A phenylalanine on a strand, flanked by glycine-rich loops, marks this site on a ricin B lectin domain-containing protein from Mortierellaceae. The binder is a 90-residue minibinder that meets it with two helices. All structures here are computed, and the effects on binding are estimates that no experiment has tested.

Target sequence: MVKRFPHGQQFQLKLRDENLVIDVKEGSVDGGAEIIVWSNTNGDNQKWTYEDGQIKNVKSGLVLTAGGLSANVNVAQFEGQGSDAQRYDYDDYTISTKEDEDLVLGVKSKAEGATVALVRRDNDDFKQMWEIVAL

Starting binder: SIKENKAVLNNILTFLLSIANELKRKLKQKPENEEIEKIKKSIEEVKKEMIDLFFSIESIKSEEEIKKAAKKVLKFIPQVIKLKIEVESQ

The two are predicted to dock like this:
């Protein structure tokens, strides 16, 4: 099992025990595009790299960006600005913001198209647990 | 709180941006003409302004600044609706 974000290597972020990966909706290259979970298509819009704490989309070059450091805020892609809402860590299946480890990436359902958002950390909720799949 | 108010405003902006991106995709499916190009340009201008506001909200530290930002966010709603109506008429 990959235990940390790799550097210099592409990866997918797979919802634990599901065949769903973090995906930029419709393969968009635009700022503000929604981040969802979707079945693996091997598309570049489902591939990420990690640098300077930022999770960067291979297709768009934009980074995962929360709309603020609060629970129930949606995640989208935007140009990297080095903000706290764009910096993440990985530990034990959890993708947390660097600024607040109790704010983590999750979904409200295990359905295709479910929106990725920041949620309050809950170590019993598998909808906020991710596997790094190195490519 | 200020932190929560920032998040609400930026959730509205990302929702409006998702609509703008969908409108852009719909216009890509249409034959090019002057009317389509004008609408595309308007969409890009509104998107740029919304993205700029999204990042400026992050640095806000006062309730007064939040109120000013909220007024700006509210002004984008009718602009995006107008664009949606224009795109749907094509």
């Amino acid at each position: 099992m990959v235990k940390r974000f790799p550097h210099g290597q592409q990866f997918q972020l797979k919802l634990r025990d599901e065949n769903l990966v973090i995906d930029v909706k419709e393969g968009s290259v635009d700022g503000g595009a929604e981040i969802i979970v979707w079945s693996n298509t091997n598309g570049d819009n489902q591939k990420w790299t990690y640098e300077d704490g930022q999770i960067k989309n291979v297709k768009s070059g934009l980074v995962l960006t929360a709309g603020g450091l609060s629970a129930n805020v949606n995640v989208a892609q935007f140009e990297g600005q080095g903000s706290d809402a764009q910096r993440y860590d990985y530990d034990d299946y959890t993708i947390s913001t660097k600024e607040d480890e109790d704010l983590v990436l999750g979904v409200k359902s295990k359905a295709e198209g479910a929106t990725v958002a920041l949620v309050r950390r809950d170590n019993d909720d598998f909808k906020q647990m991710w596997e790094i799949v190195a490519l | 709180s200020i932190k929560e108010n920032k998040a609400v405003l930026n959730n509205i902006l990302t929702f409006l941006l998702s609509i703008a991106n969908e409108l852009k995709r719909k216009l890509k499916q249409k034959p090019e003409n002057e009317e389509i190009e004008k609408i595309k340009k308007s969409i890009e201008e509104v998107k740029k302004e919304m993205i700029d506001l999204f990042f400026s909200i992050e640095s806000i530290k006062s309730e007064e600044e939040i109120k000013k930002a909220a007024k700006k966010v509210l002004k984008f709603i009718p602009q995006v609706i107008k664009l949606k109506i224009e795109v749907e008429s094509q």

That phenylalanine is target Phe78, and binder Thr14 and Leu17 on the first helix and Ile51, Phe54 and Phe55 on the second initially surround it. Substitutions are always in the binder, and the partners they contact belong to the target. Each candidate is compared with the baseline, the best design up to that point.

The first candidate is Leu17Phe + Glu58Asp, where Leu17 rests on target Gly32 and Phe78 and Glu58 hydrogen-bonds to Ser83. In the model it appears to impair binding severely. Phe17 keeps both partners, but Asp58 hardly reaches Ser83, and binder Asn11 and Thr14 lose their packing on Val73 and Phe78, respectively. The shorter acid may be a liability, though the two effects cannot be separated.

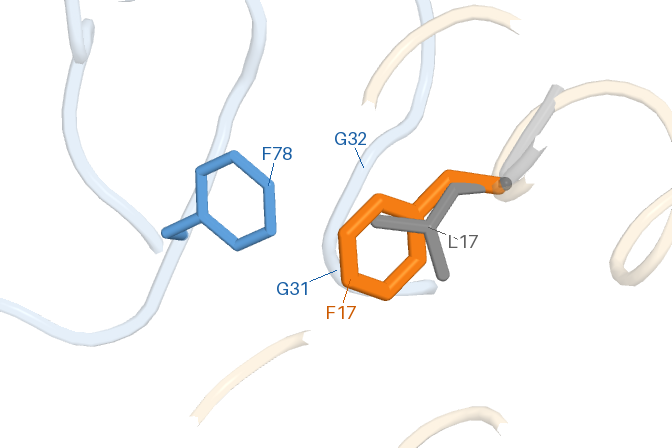
Leu17Phe is shown with target Gly31, Gly32 and Phe78, the old side chain in gray, the new in orange and the target residues in blue. Only one of the repeated predictions is pictured each time, with dashes for its possible hydrogen bonds; the description keeps to bonds found in a majority of the models.

Ala7Gln + Asn11Ser alters two first-helix residues lying against target Val73, with Asn11 also hydrogen-bonding to the backbone of Asn72 and Asn74. Predicted affinity falls far below the baseline. Gln7 gains hydrogen bonds to Ser70 and the Ala71 backbone, while Ser11 holds no lasting contact. Serine is probably too short to bridge this loop, and the glutamine's bonds do not seem to compensate.

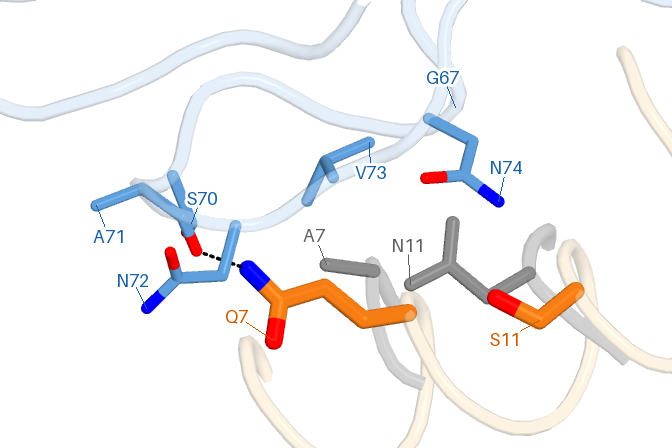
Ala7Gln + Asn11Ser appears beside the target loop from Ser70 to Asn74.

Glu4Asn + Phe54His changes a glutamate that grazes target Ser70 and a ring that covers Thr65, Gly67 and Phe78. The pair is predicted to compromise affinity badly. Asn4 hydrogen-bonds to Ser70, but His54 gives up Thr65, and binder Thr14 leaves Phe78. A smaller, more polar ring may cover this patch less well.

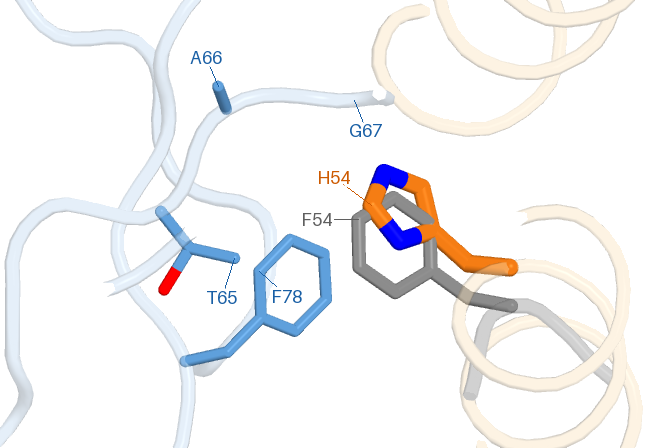
Phe54His is drawn with target Thr65, Ala66, Gly67 and Phe78.

Consider Asn10Ala + Gln29Ala on the first helix, where Asn10 touches target Gly67 and hydrogen-bonds to its backbone, and Gln29 has no stable partner. This candidate improves computed binding and becomes the baseline. Ala10 still touches Gly67 without the hydrogen bond. Binder Lys3 gains packing on Ser70 and Phe55 on Thr65, while Asn11 loses Val73. A small side chain may let the helix settle against the glycine, and alanine's preference for helices could help at either position.

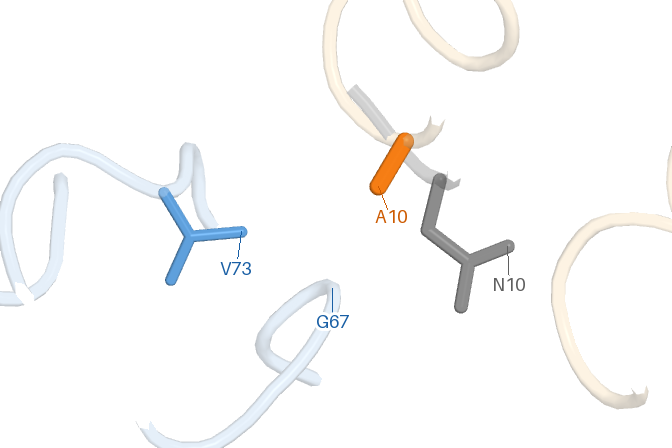
Asn10Ala is shown near target Gly67 and Val73.

Modeled next is Lys3Trp + Phe55Thr, where Lys3 leans on target Ser70 and Phe55 spans Thr65, Phe78 and Gln81. It appears to weaken predicted binding greatly. Trp3 only brushes Ser70, Thr55 makes no consistent contact, and binder Thr14 comes off Phe78. The likeliest cost is the loss of a broad ring whose reach threonine cannot match.

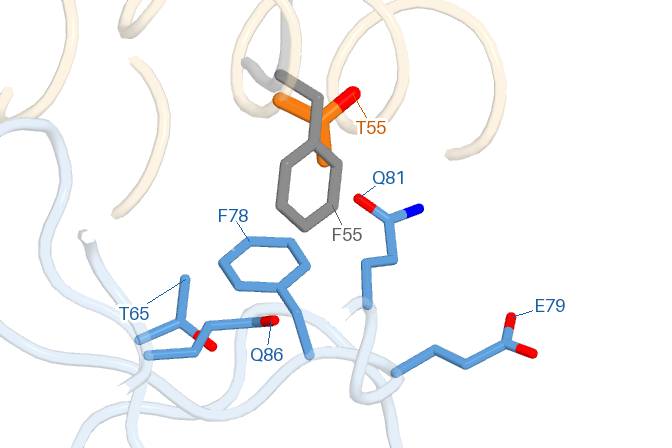
Phe55Thr appears with target residues including Thr65, Phe78 and Gln81.

Leu17Pro + Lys24Glu replaces the leucine on target Gly32 and Phe78 and a lysine salt-bridged to Asp30. Expected affinity drops steeply relative to the baseline, and the binder can no longer be placed reliably. Proline probably disrupts the first helix, and glutamate would put a negative charge beside Asp30.

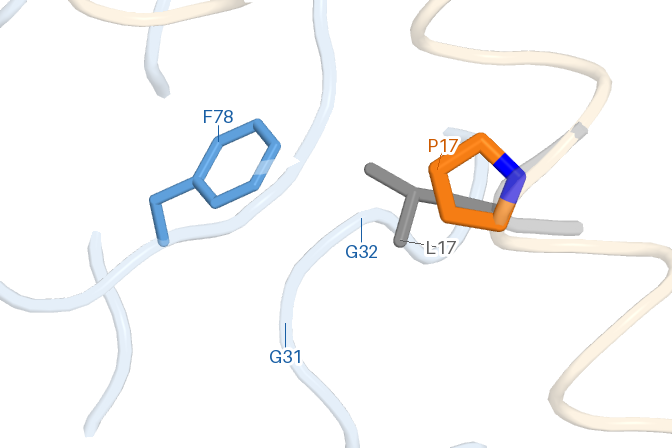
Leu17Pro is drawn with target Gly31, Gly32 and Phe78.

Arg25Tyr + Ile51Leu exchanges an arginine salt-bridged to target Glu26 and an isoleucine against Phe78. The substitutions sharply compromise predicted affinity. No dependable bound arrangement emerges, so contacts cannot explain the result. Loss of the charge pair and altered branching beside Phe78 are both possible causes.

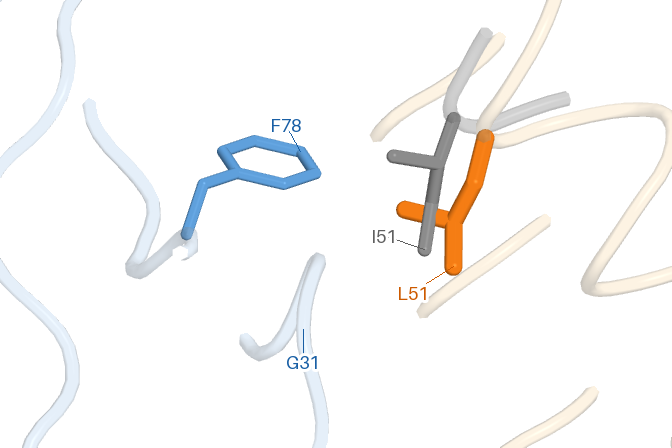
Ile51Leu is shown with target Gly31 and Phe78.

Take Arg25Glu + Phe55Leu, which changes that same arginine at target Glu26 and the ring across Thr65, Phe78 and Gln81. It tends to worsen modeled binding. Glu25 lies near the like-charged Asp30, and Leu55 retains only Phe78, although binder Ile51 picks up Gly31. Repulsion and reduced coverage plausibly both contribute.

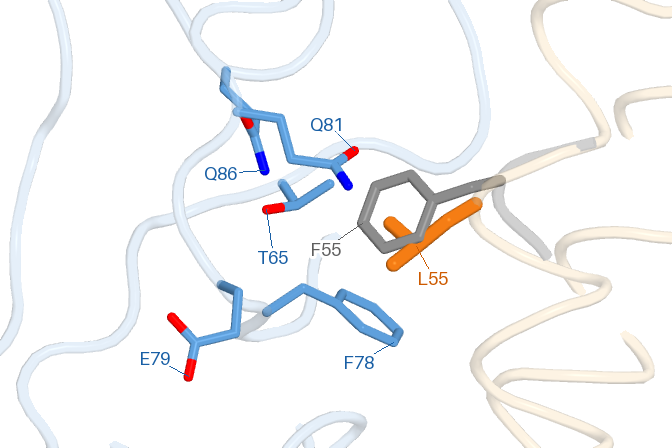
Phe55Leu appears among target Thr65, Phe78, Glu79, Gln81 and Gln86.

In Leu17Tyr + Asn21Arg, the original leucine sits on target Gly32 and Phe78, while the asparagine touches Asp30 and hydrogen-bonds to the Gly31 backbone. Modeled binding appears heavily impaired, and the binder's position becomes uncertain. Two larger side chains one helical turn apart may crowd this glycine loop.

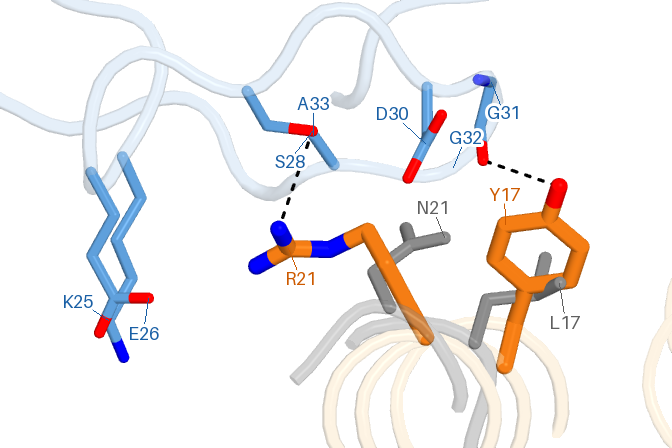
Leu17Tyr + Asn21Arg is drawn with target residues including Asp30, Gly31 and Gly32.

Lys3Asp + Lys24Tyr replaces the lysines that meet target Ser70 and Asp30. Predicted affinity roughly matches the baseline, which is retained. Asp3 scarcely meets Ser70 and Tyr24 finds no steady partner, but binder Arg25 now forms a salt bridge with Asp30. That may make up for the bridge lost from Lys24.

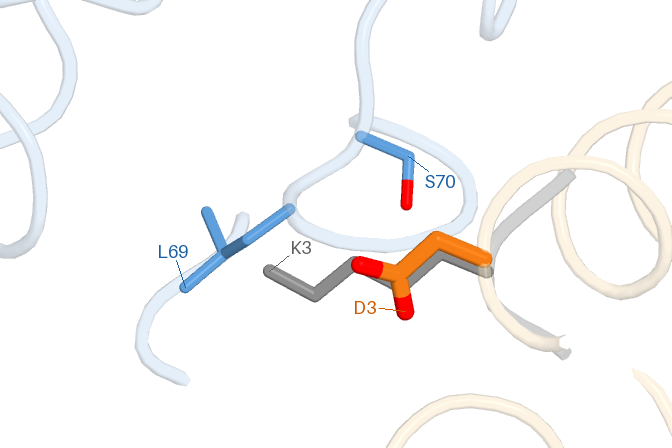
Lys3Asp is shown beside target Leu69 and Ser70.

Asn21His + Ile51Val alters the asparagine at target Asp30 and Gly31 and the isoleucine on Phe78. The pair costs a great deal of computed affinity. His21 hydrogen-bonds to Ser28 and Asp30 in place of the Gly31 backbone, and Val51 stays on Phe78. Binder Lys3 loses Ser70 and Phe55 loses Thr65, suggesting a shift in seating that the new bonds do not repay.

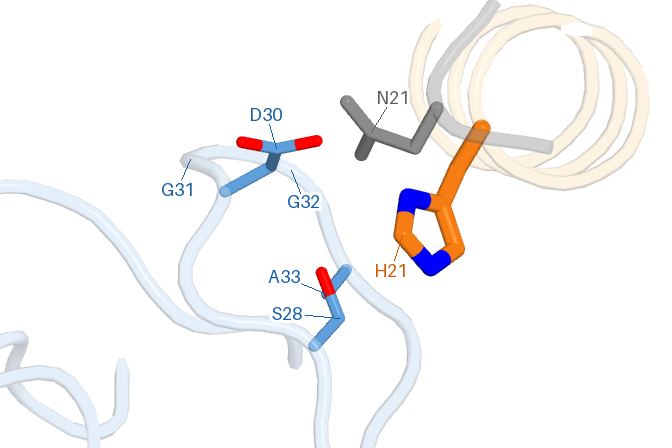
Asn21His appears with target Ser28 and Asp30 through Ala33.

Consider Ile51Val + Phe54Met, where both original residues touch target Phe78 and Phe54 also reaches Thr65 and Gly67. Predicted binding is much worse, with no trustworthy placement of the binder. Trimming one side chain while making its neighbor flexible may leave too little firm surface against Phe78.

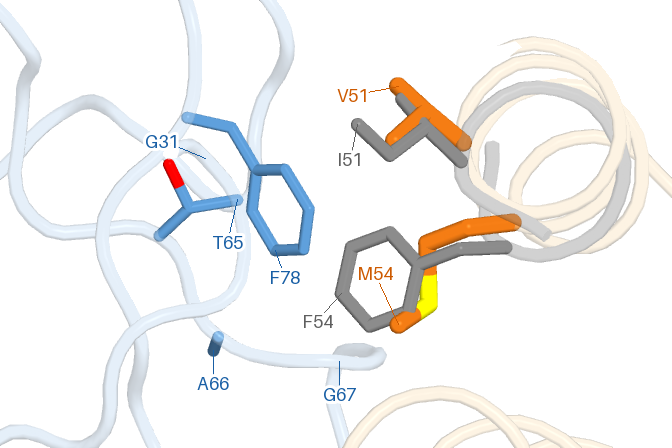
Ile51Val + Phe54Met is drawn with target residues including Thr65, Gly67 and Phe78.

The case modeled here is Ala7Val + Thr14Leu, with Ala7 against target Val73 and Thr14 against Phe78. It is predicted to enhance binding, and both substitutions enter the baseline. Val7 adds Asn72, and Leu14 extends over Asn74, Ala76 and Phe78. Binder Glu58 gains Gly68, while Phe54 loses Thr65. The larger nonpolar side chains probably fill spare room under the first helix, though neither can be credited alone.

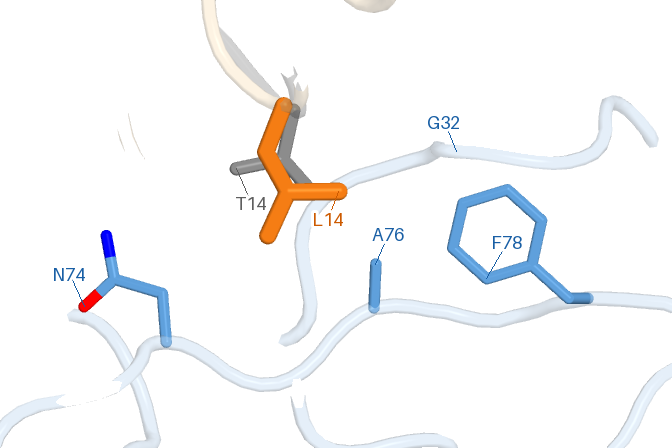
Thr14Leu is shown with target Gly32, Asn74, Ala76 and Phe78.

Leu17Phe + Ile51Thr changes two neighbors of target Phe78, the leucine also touching Gly32. Computed affinity rises above the baseline, and the pair is carried forward. Both new residues keep the old partners, so the contacts do not explain the gain. Phe17 fared badly alongside Glu58Asp in the starting design, so its value may depend on context, perhaps on Leu14 or on room left by the smaller Thr51.

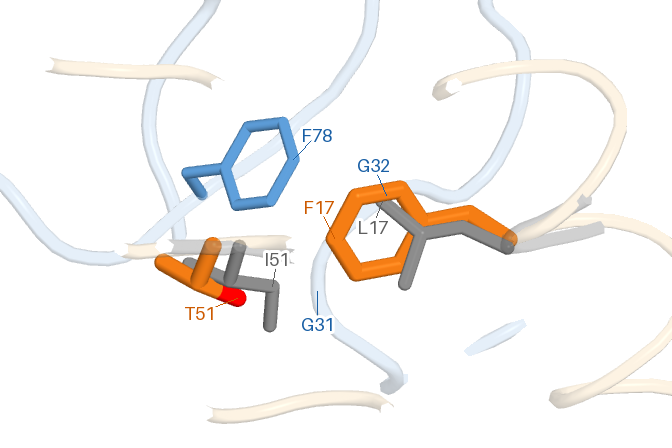
Leu17Phe + Ile51Thr appears with target Gly31, Gly32 and Phe78.

Val7Ile + Phe17Tyr enlarges the valine on target Asn72 and Val73 and the ring on Gly32 and Phe78. The pair reduces expected affinity. Ile7 trades Val73 for Ser70, while Tyr17 adds Gly31. Isoleucine may fit the loop less well, or the tyrosine hydroxyl may be partly buried without a hydrogen-bond partner.

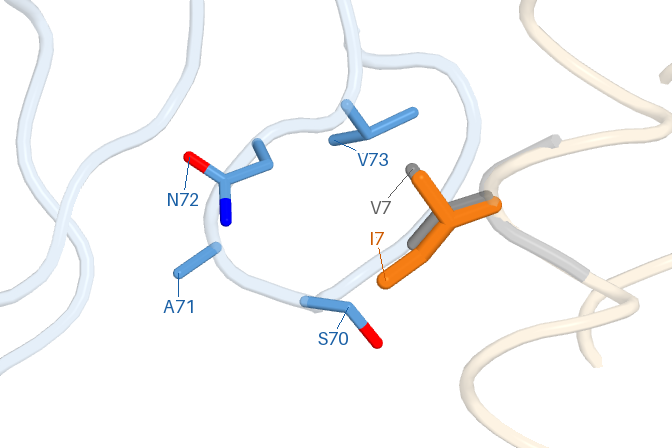
Val7Ile is drawn beside target Ser70, Ala71, Asn72 and Val73.

Take Phe54Arg + Glu58Arg, where Phe54 lies on target Gly67 and Phe78, and Glu58 now rests on Gly68 and Leu69 and hydrogen-bonds to the Leu69 backbone. Modeled binding worsens greatly. Arg54 keeps only Phe78, and Arg58 merely skims the surface. Binder Lys3 loses Ser70, Val7 loses Val73, and Lys47 loses its salt bridge to Asp30. Such scattered losses suggest that the two long, charged side chains unseat the binder.

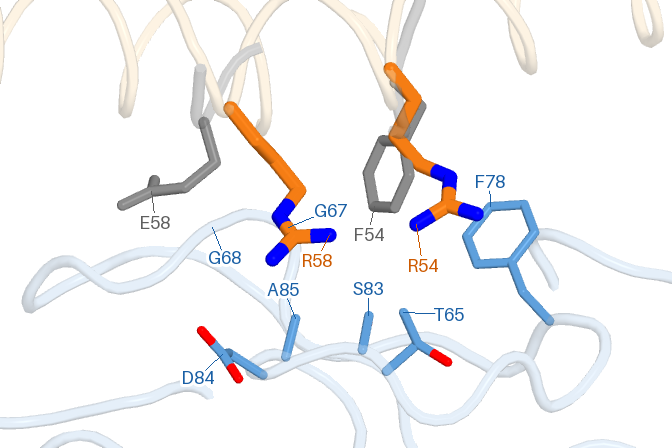
Phe54Arg + Glu58Arg is shown with target residues including Gly67, Gly68, Phe78 and Ser83.

Phe17Leu + Phe54Tyr changes two rings on target Phe78, which also touch Gly32 and Gly67, respectively. In the model it appears to impair binding. Leu17 keeps the same partners, as does Tyr54, which adds a hydrogen bond to the Gly67 backbone, but binder Glu58 loses its packing on Leu69. The hydroxyl may disturb the fit at this loop, or leucine may fill its space less fully.

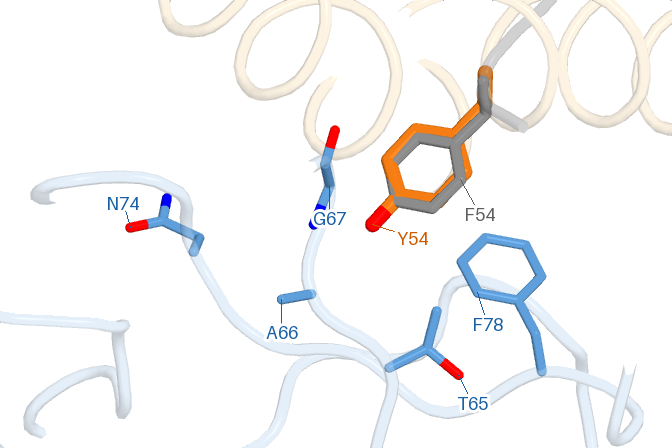
Phe54Tyr appears with target Thr65, Ala66, Gly67, Asn74 and Phe78.

The best design overall carries Ala7Val + Asn10Ala + Thr14Leu + Leu17Phe + Gln29Ala + Ile51Thr. Its predicted binding is far better than that of the starting design, and its interface is modeled with confidence.

Final binder: SIKENKVVLANILLFLFSIANELKRKLKAKPENEEIEKIKKSIEEVKKEMTDLFFSIESIKSEEEIKKAAKKVLKFIPQVIKLKIEVESQ

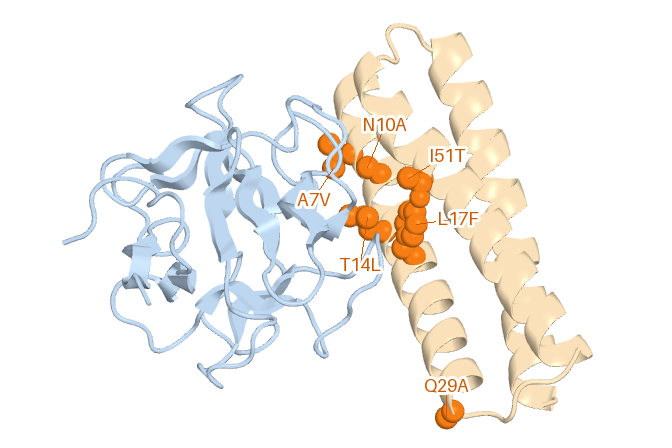
The final complex is shown with the target in pale blue, the binder in pale orange and the side chains that differ from the start as orange spheres.

The predictions favor a largely nonpolar enclosure of target Phe78, made of binder Leu14, Phe17, Phe54 and Phe55, with the small Thr51 accompanying Phe17. Toward the target loop from Gly67 to Asn74, they favor a modest hydrophobic side chain at binder position 7 and a small one at position 10. They also favor keeping binder Asn11, Asn21 and Glu58, which hydrogen-bond to the target backbone. Positive charge from binder Lys24, Arg25 and Lys47 suits target Glu26 and Asp30, although Lys24 appears replaceable, as does Lys3 at the other end of the helix.

Every candidate pairs two substitutions, so preferences at single positions remain inferences. With that limit, the predictions argue against replacing binder Phe54 or Phe55, shortening Asn11 or Glu58, enlarging Asn21, putting proline or tyrosine at position 17, or facing target Asp30 with an acid. On this surface they generally favor close nonpolar fit over extra hydrogen bonds gained at the expense of existing contacts.